# Designing a minibinder for a bacterial N-acetyltransferase domain

The target is an N-acetyltransferase domain-containing protein from bacteria.

Target sequence: MKSSKLKSLSRISTRSVYSGVAEVSIYIKQTERNKGIGKLLMSELIDLSEKNGFWTLQAGIFPENISSLKLHIKFGFREVGRREKLGKMNDQWRDDLLLERRSKLFN

Starting binder sequence: MKLRVRIVDLQDEESRRKGAEFLKERGVDVSPEEFKKMGEDPAGRQRVKNKLIENGIPYAFMRLKDPKIKRAPLLLLEN

Here is the predicted structure of the unmutated complex.
Amino acid sequence: MKSSKLKSLSRISTRSVYSGVAEVSIYIKQTERNKGIGKLLMSELIDLSEKNGFWTLQAGIFPENISSLKLHIKFGFREVGRREKLGKMNDQWRDDLLLERRSKLFN
Amino acid sequence: MKLRVRIVDLQDEESRRKGAEFLKERGVDVSPEEFKKMGEDPAGRQRVKNKLIENGIPYAFMRLKDPKIKRAPLLLLEN
């Protein structure tokens, strides 16, 4: 059993300030790209997020995943920064590009 | 054929069951309990994502922090 006091306190503080922030991820098999699947999934994801009060979406994307980067940028994400060796995959360190989309519906 | 999206609300038991049934029809074994854990912790989340990726199932996922949202958002391509 993990400490409910620590978990509860952390969740309350974080959720209070960043309650409108969501982390997102999208996957499409390479052979299925350029068939409108990415645009549909992203469009529906954004619409759902805005209807549910999320003012910011964050995505972490490998720098070499050019198609995903282009898709996110097309839908209004901007590159915030490159997080060096943030991930470890198959004993290899991987950089992560942090992208954010700020909805214009929330002011 | 028109492309549509199924929303699996990870906070809703019936939606998790329907999502599990949808994937099983496509040869992907993700239980309703695994869907629940996808919404609860990073390891459970990655486990489900890996199953979808390994089977080529396109998806979009959003991790929600605010409990006011009635539908937890794993979006699956339905065609």

All structures and outcomes here are computed, not measured, so the predicted effects on binding may be mistaken.

## The binder's loops and second strand

The first variant carries K70→H and ranks about level with the starting design, which remains the running best. Neither lysine nor histidine makes a lasting contact with the target from this binder loop, which probably explains the indifference.

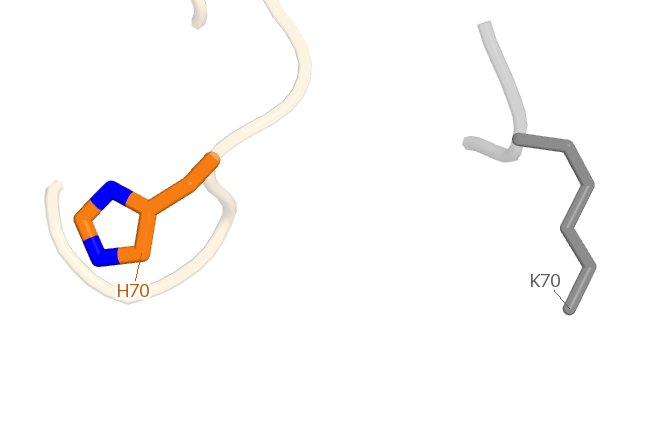
K70→H is shown with the old binder laid onto the new pose and no target residue close enough to draw; close-ups use gray for the old side chain, orange for the new and blue for the target. The close-ups each come from a single predicted structure, whose polar contacts are dashed; the text counts only contacts that most of the models share.

Combining P58→V with F61→A gives a variant that ranks lower. In the loop before the binder's second strand, proline rests against the target's I28 and I37; valine keeps I28 but trades I37 for E32 and L41. Alanine at 61 preserves the backbone pairing with the target's S25, while the binder's I53 loses its backbone hydrogen bond to Y27. Either mutation could be responsible.

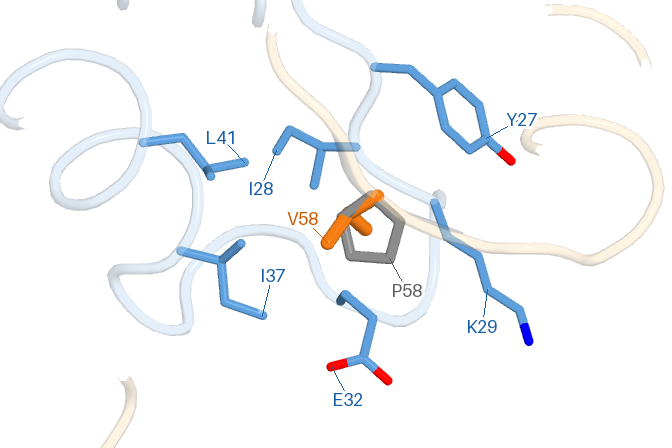
P58→V is shown with target residues including I28, E32, I37 and L41.

With P58→N and L77→F, the design ranks higher and becomes the running best. Asparagine retains proline's contacts with the target's I28 and I37 and adds hydrogen bonds to E32 and the backbone of K29. Its amide plausibly suits this polar loop, to which proline cannot donate hydrogen bonds. In the binder's third strand, L77 lies against the target's I37, whereas phenylalanine only grazes L41. Elsewhere, the binder's K65 gains a hydrogen bond to the target's Q58, and its R71 engages N52 and F54. Neither mutation is tested alone, and both are carried forward.

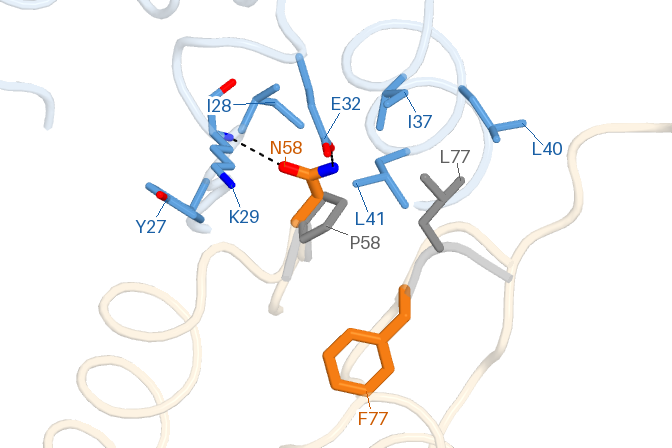
P58→N and L77→F are shown with target residues including I28, K29, E32, I37 and L41.

The pair R63→L and E78→W ranks far lower than the new running best. R63, in the binder's second strand, pairs with the target's E23 through the backbone and also forms a salt bridge with it; leucine keeps only the pairing. Tryptophan at loop position 78 removes a negative charge near the target's E32, but gives up the contact with I37 and finds no replacement. Relieving that repulsion evidently does not offset the other changes.

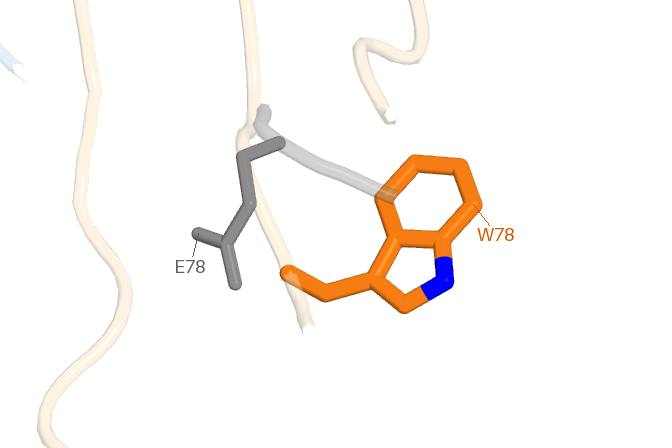
E78→W is shown with the old binder laid onto the new pose and no target residue near enough to draw.

A variant with Y59→G and R63→N also falls far below the running best. Both positions keep their backbone hydrogen bonds to the target strand, but the binder loses Y59's packing against Y27, the salt bridge to E23 and K49's hydrogen bond to S25. Glycine and asparagine generally favor strands less than the residues they replace, so a less stable binder strand may contribute.

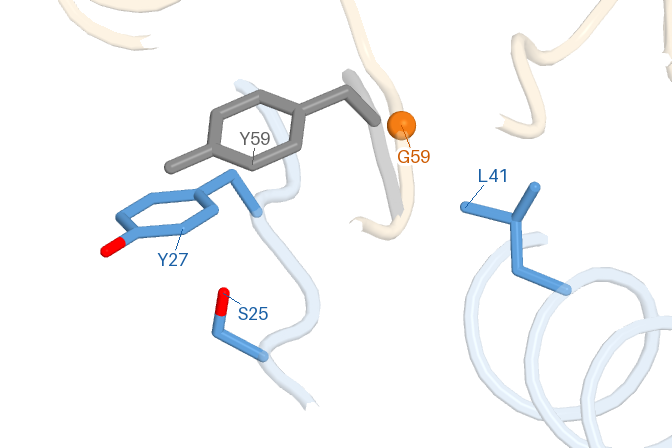
Y59→G is shown with the target's S25, Y27 and L41.

## Around the target's helix and strand edge

Together, I7→E and K68→R rank lower. I7, in the binder's first strand, sits against L48 on the target helix, which glutamate hardly reaches. Loop position 68 has no persistent target contact with either side chain. Placing a charge beside a hydrophobic leucine is the likelier cost, although the mutations are not separated.

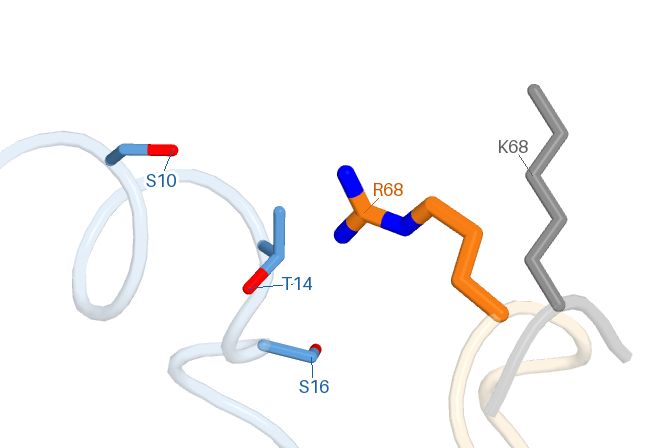
K68→R is shown with the target's S10, T14 and S16.

Introducing V5→N and K65→Y leaves the design ranked far lower. V5, also in the first strand, nestles against the target's L40, L41 and E44; asparagine exchanges that packing for a hydrogen bond to E44. At loop position 65, tyrosine keeps lysine's contacts with the target's V21 and adds packing on Y18, but loses the hydrogen bond to Q58. The new contacts apparently do not repay the lost ones.

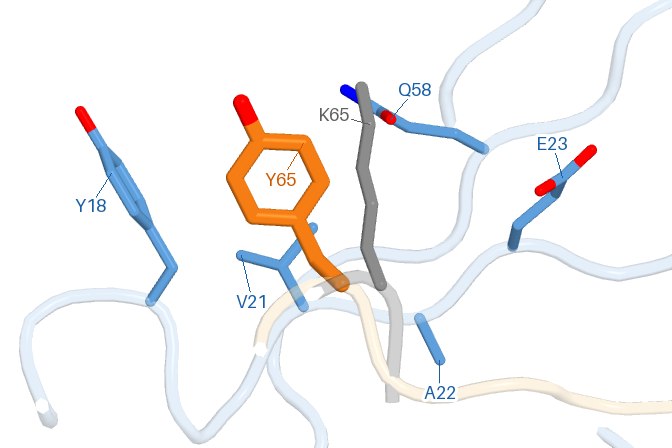
K65→Y is shown with target residues including Y18, V21 and Q58.

The mutations L52→N and R71→G produce a variant that ranks far lower. L52, in the binder's third helix, only brushes the target's Y27, and asparagine has no stable contact. Glycine at 71, in the third strand, gives up arginine's hydrogen bond to the backbone of the target's N52 and its packing on F54. That is the more visible loss, though either mutation might also disturb the binder's fold.

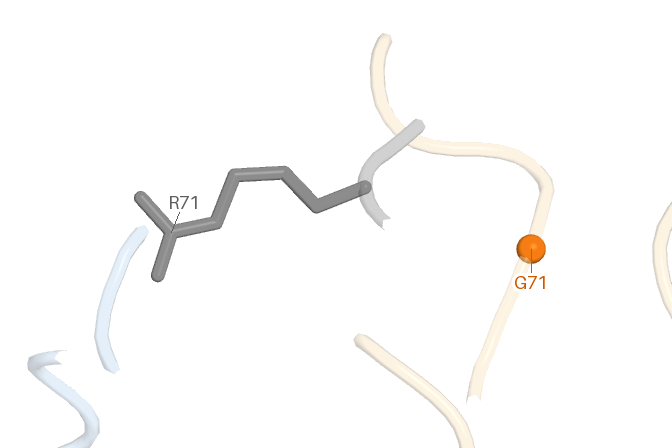
R71→G is shown with the old binder laid onto the new pose and no target residue within drawing range.

Y59→L with R63→E ranks far lower as well. Leucine maintains both backbone pairing and packing with the target's Y27. Glutamate keeps its backbone pairing too, but puts a negative charge beside the target's E23, where arginine formed a salt bridge. Repulsion is a plausible contributor, alongside the binder's lost hydrogen bonds to S25 and Q58.

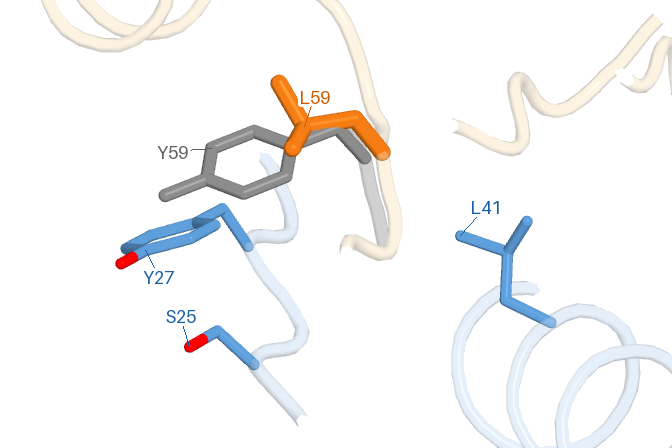
Y59→L is shown with the target's S25, Y27 and L41.

For L3→M with R63→G, the ranking is essentially unchanged, and the running best stands. Near the binder's N terminus, methionine lies against the target's G36 where leucine met L40. Glycine keeps the backbone pairing with E23 but has no salt bridge, so that bridge appears dispensable in at least this setting. Packing along the target helix also shifts, but the contacts do not explain why this variant fares better than the earlier ones that replace R63.

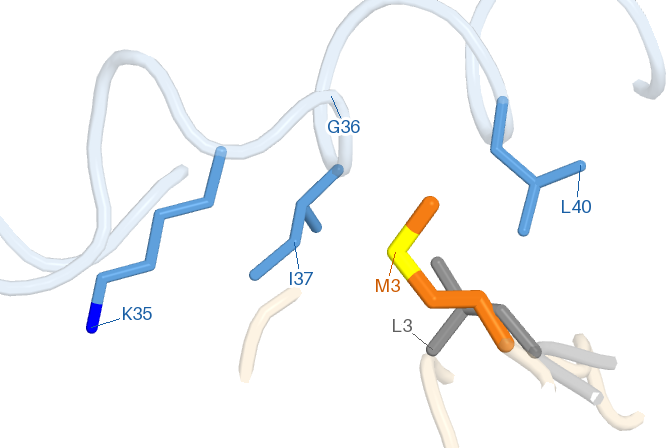
L3→M is shown with the target's K35, G36, I37 and L40.

On its own, R63→Y ranks far lower. The backbone still pairs with the target's E23, but the salt bridge disappears, as do the contacts of the binder's I7 and L76 with L48. Since the glycine variant tolerates losing the bridge, charge is unlikely to be the whole explanation. The bulky ring may also alter how the binder sits.

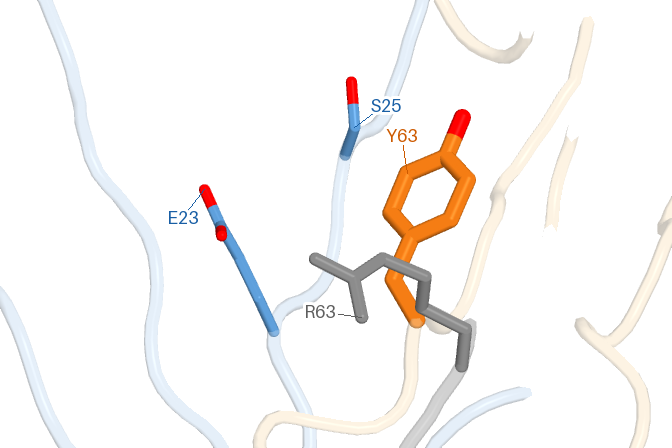
R63→Y is shown with the target's E23 and S25.

The variant carrying L3→M and I53→Q ranks about even with the running best and is not kept. Methionine skims the target's K35, G36, I37 and L40 in place of leucine's packing on L40. In the binder's third helix, glutamine rests on the target's Y27 as isoleucine does. Both positions seem tolerant. The binder's R71 also loses its contacts with N52 and F54 while other contacts form, suggesting that its hold can be compensated for.

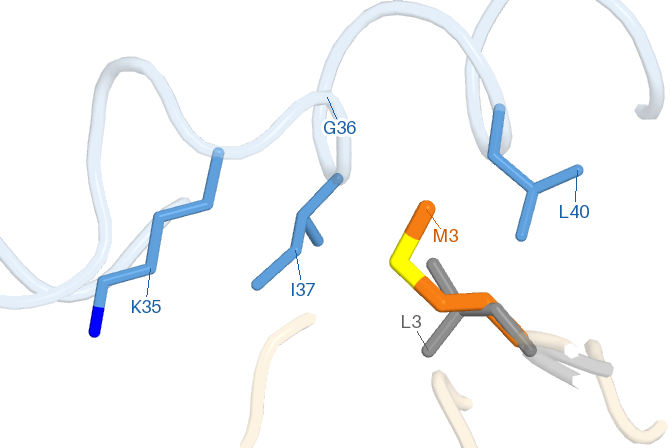
L3→M is shown beside the target's K35, G36, I37 and L40.

## The hydrophobic face and its rim

Made alone, V5→N ranks far lower. Valine's packing against the target's L40, L41 and E44 vanishes, and this time asparagine makes no steady contact at all. A small, strand-favoring hydrophobic residue seems to suit this patch much better than an amide. This mutation could therefore account for the earlier drop with K65→Y, leaving that tyrosine's effect unknown.

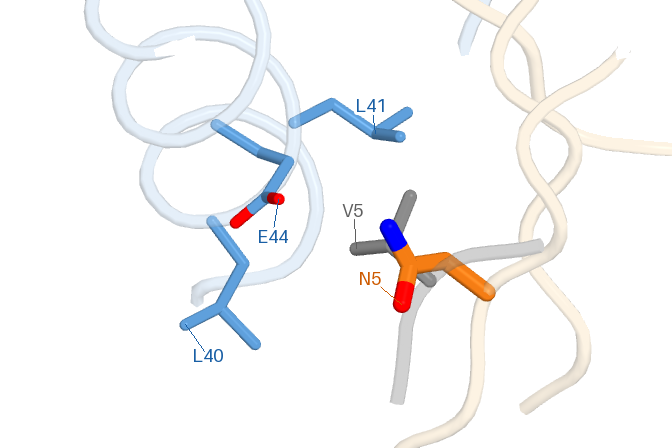
V5→N is shown with the target's L40, L41 and E44.

The single mutation L64→A ranks higher and is adopted into the running best. At the end of the binder's second strand, leucine contacts the target's S19 and F54, while alanine keeps only F54. Along the same strand, A60 gains packing on the target's L41 and L45, and M62 on L48, although the binder's L74 and L76 lose contacts with that helix. The smaller side chain may let the second strand settle more snugly.

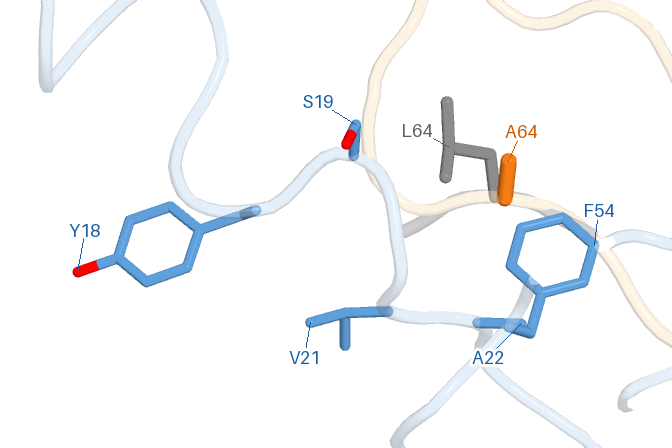
L64→A is shown with target residues including S19 and F54.

With A60→K and I69→L, the variant ranks far lower, and no reliable bound arrangement is predicted. In the running best, A60 fits among the target's I26, L41 and L45, and I69 touches S19 from a loop. The new contacts cannot be read, but a long, charged lysine in that hydrophobic space is a likelier cause than the conservative leucine substitution.

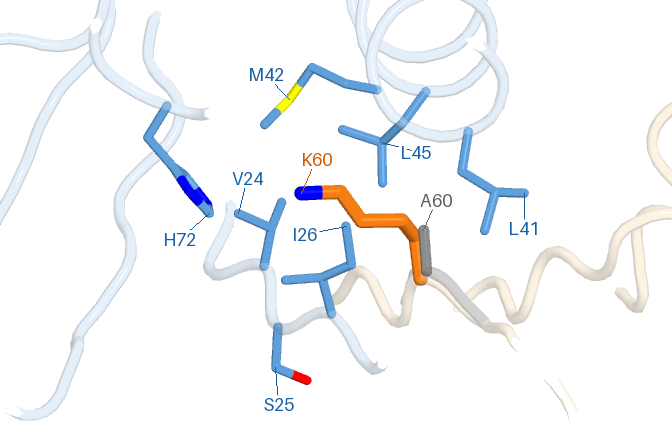
A60→K is shown with target residues including I26, L41 and L45.

F35→L together with P73→F ranks higher and becomes the running best. Position 35, in the binder's second helix, has no sustained target contact before or after. In the third strand, proline touches the target's L48, while phenylalanine covers both L48 and N52; the binder's R71 gives up some contact with N52. The broader ring plausibly fits this end of the helix better, though an effect of F35→L within the binder cannot be excluded.

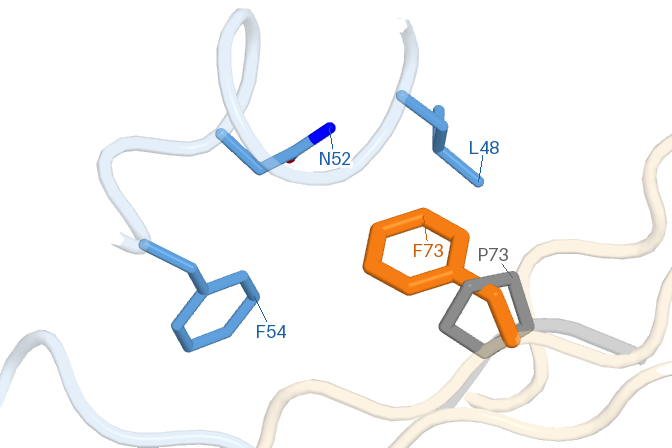
P73→F is shown with the target's L48, N52 and F54.

## The whole interface

This last variant is the overall best. It carries F35→L, P58→N, L64→A, P73→F and L77→F, ranks far higher than the starting design and has a confidently predicted interface.

Final binder sequence: MKLRVRIVDLQDEESRRKGAEFLKERGVDVSPEELKKMGEDPAGRQRVKNKLIENGINYAFMRAKDPKIKRAFLLLFEN

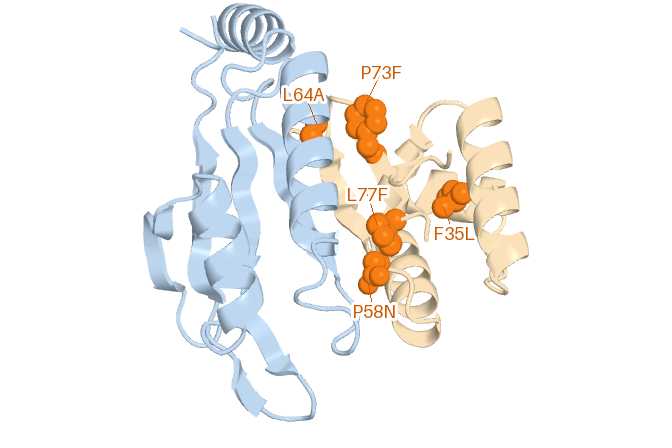
The final complex shows the target in pale blue, the binder in pale orange and the side chains changed from the start as orange spheres.

The predictions favor a binder that pairs its backbone with the target's V21, E23, S25 and Y27, here through K65, R63, F61 and Y59, while covering the neighboring helix with hydrophobic side chains. The binder's V5, I7, A60, M62, F73, L75 and F77 provide that cover, from the target's I37 to F54. Single mutations support valine over asparagine at binder position 5, arginine over tyrosine at 63 and alanine over leucine at 64. Paired mutations suggest, less firmly, a small nonpolar residue at 60, an aromatic ring at 73 and a hydrogen-bonding asparagine at 58, facing the target's K29 and E32.

The predictions disfavor polar or charged residues at binder positions 5, 7 and 60, and probably a negative charge facing the target's E23. Y59 and R71 are safest retained, although the salt bridge from R63 is not always needed. Binder positions 3, 53 and 70 appear to leave room for variation.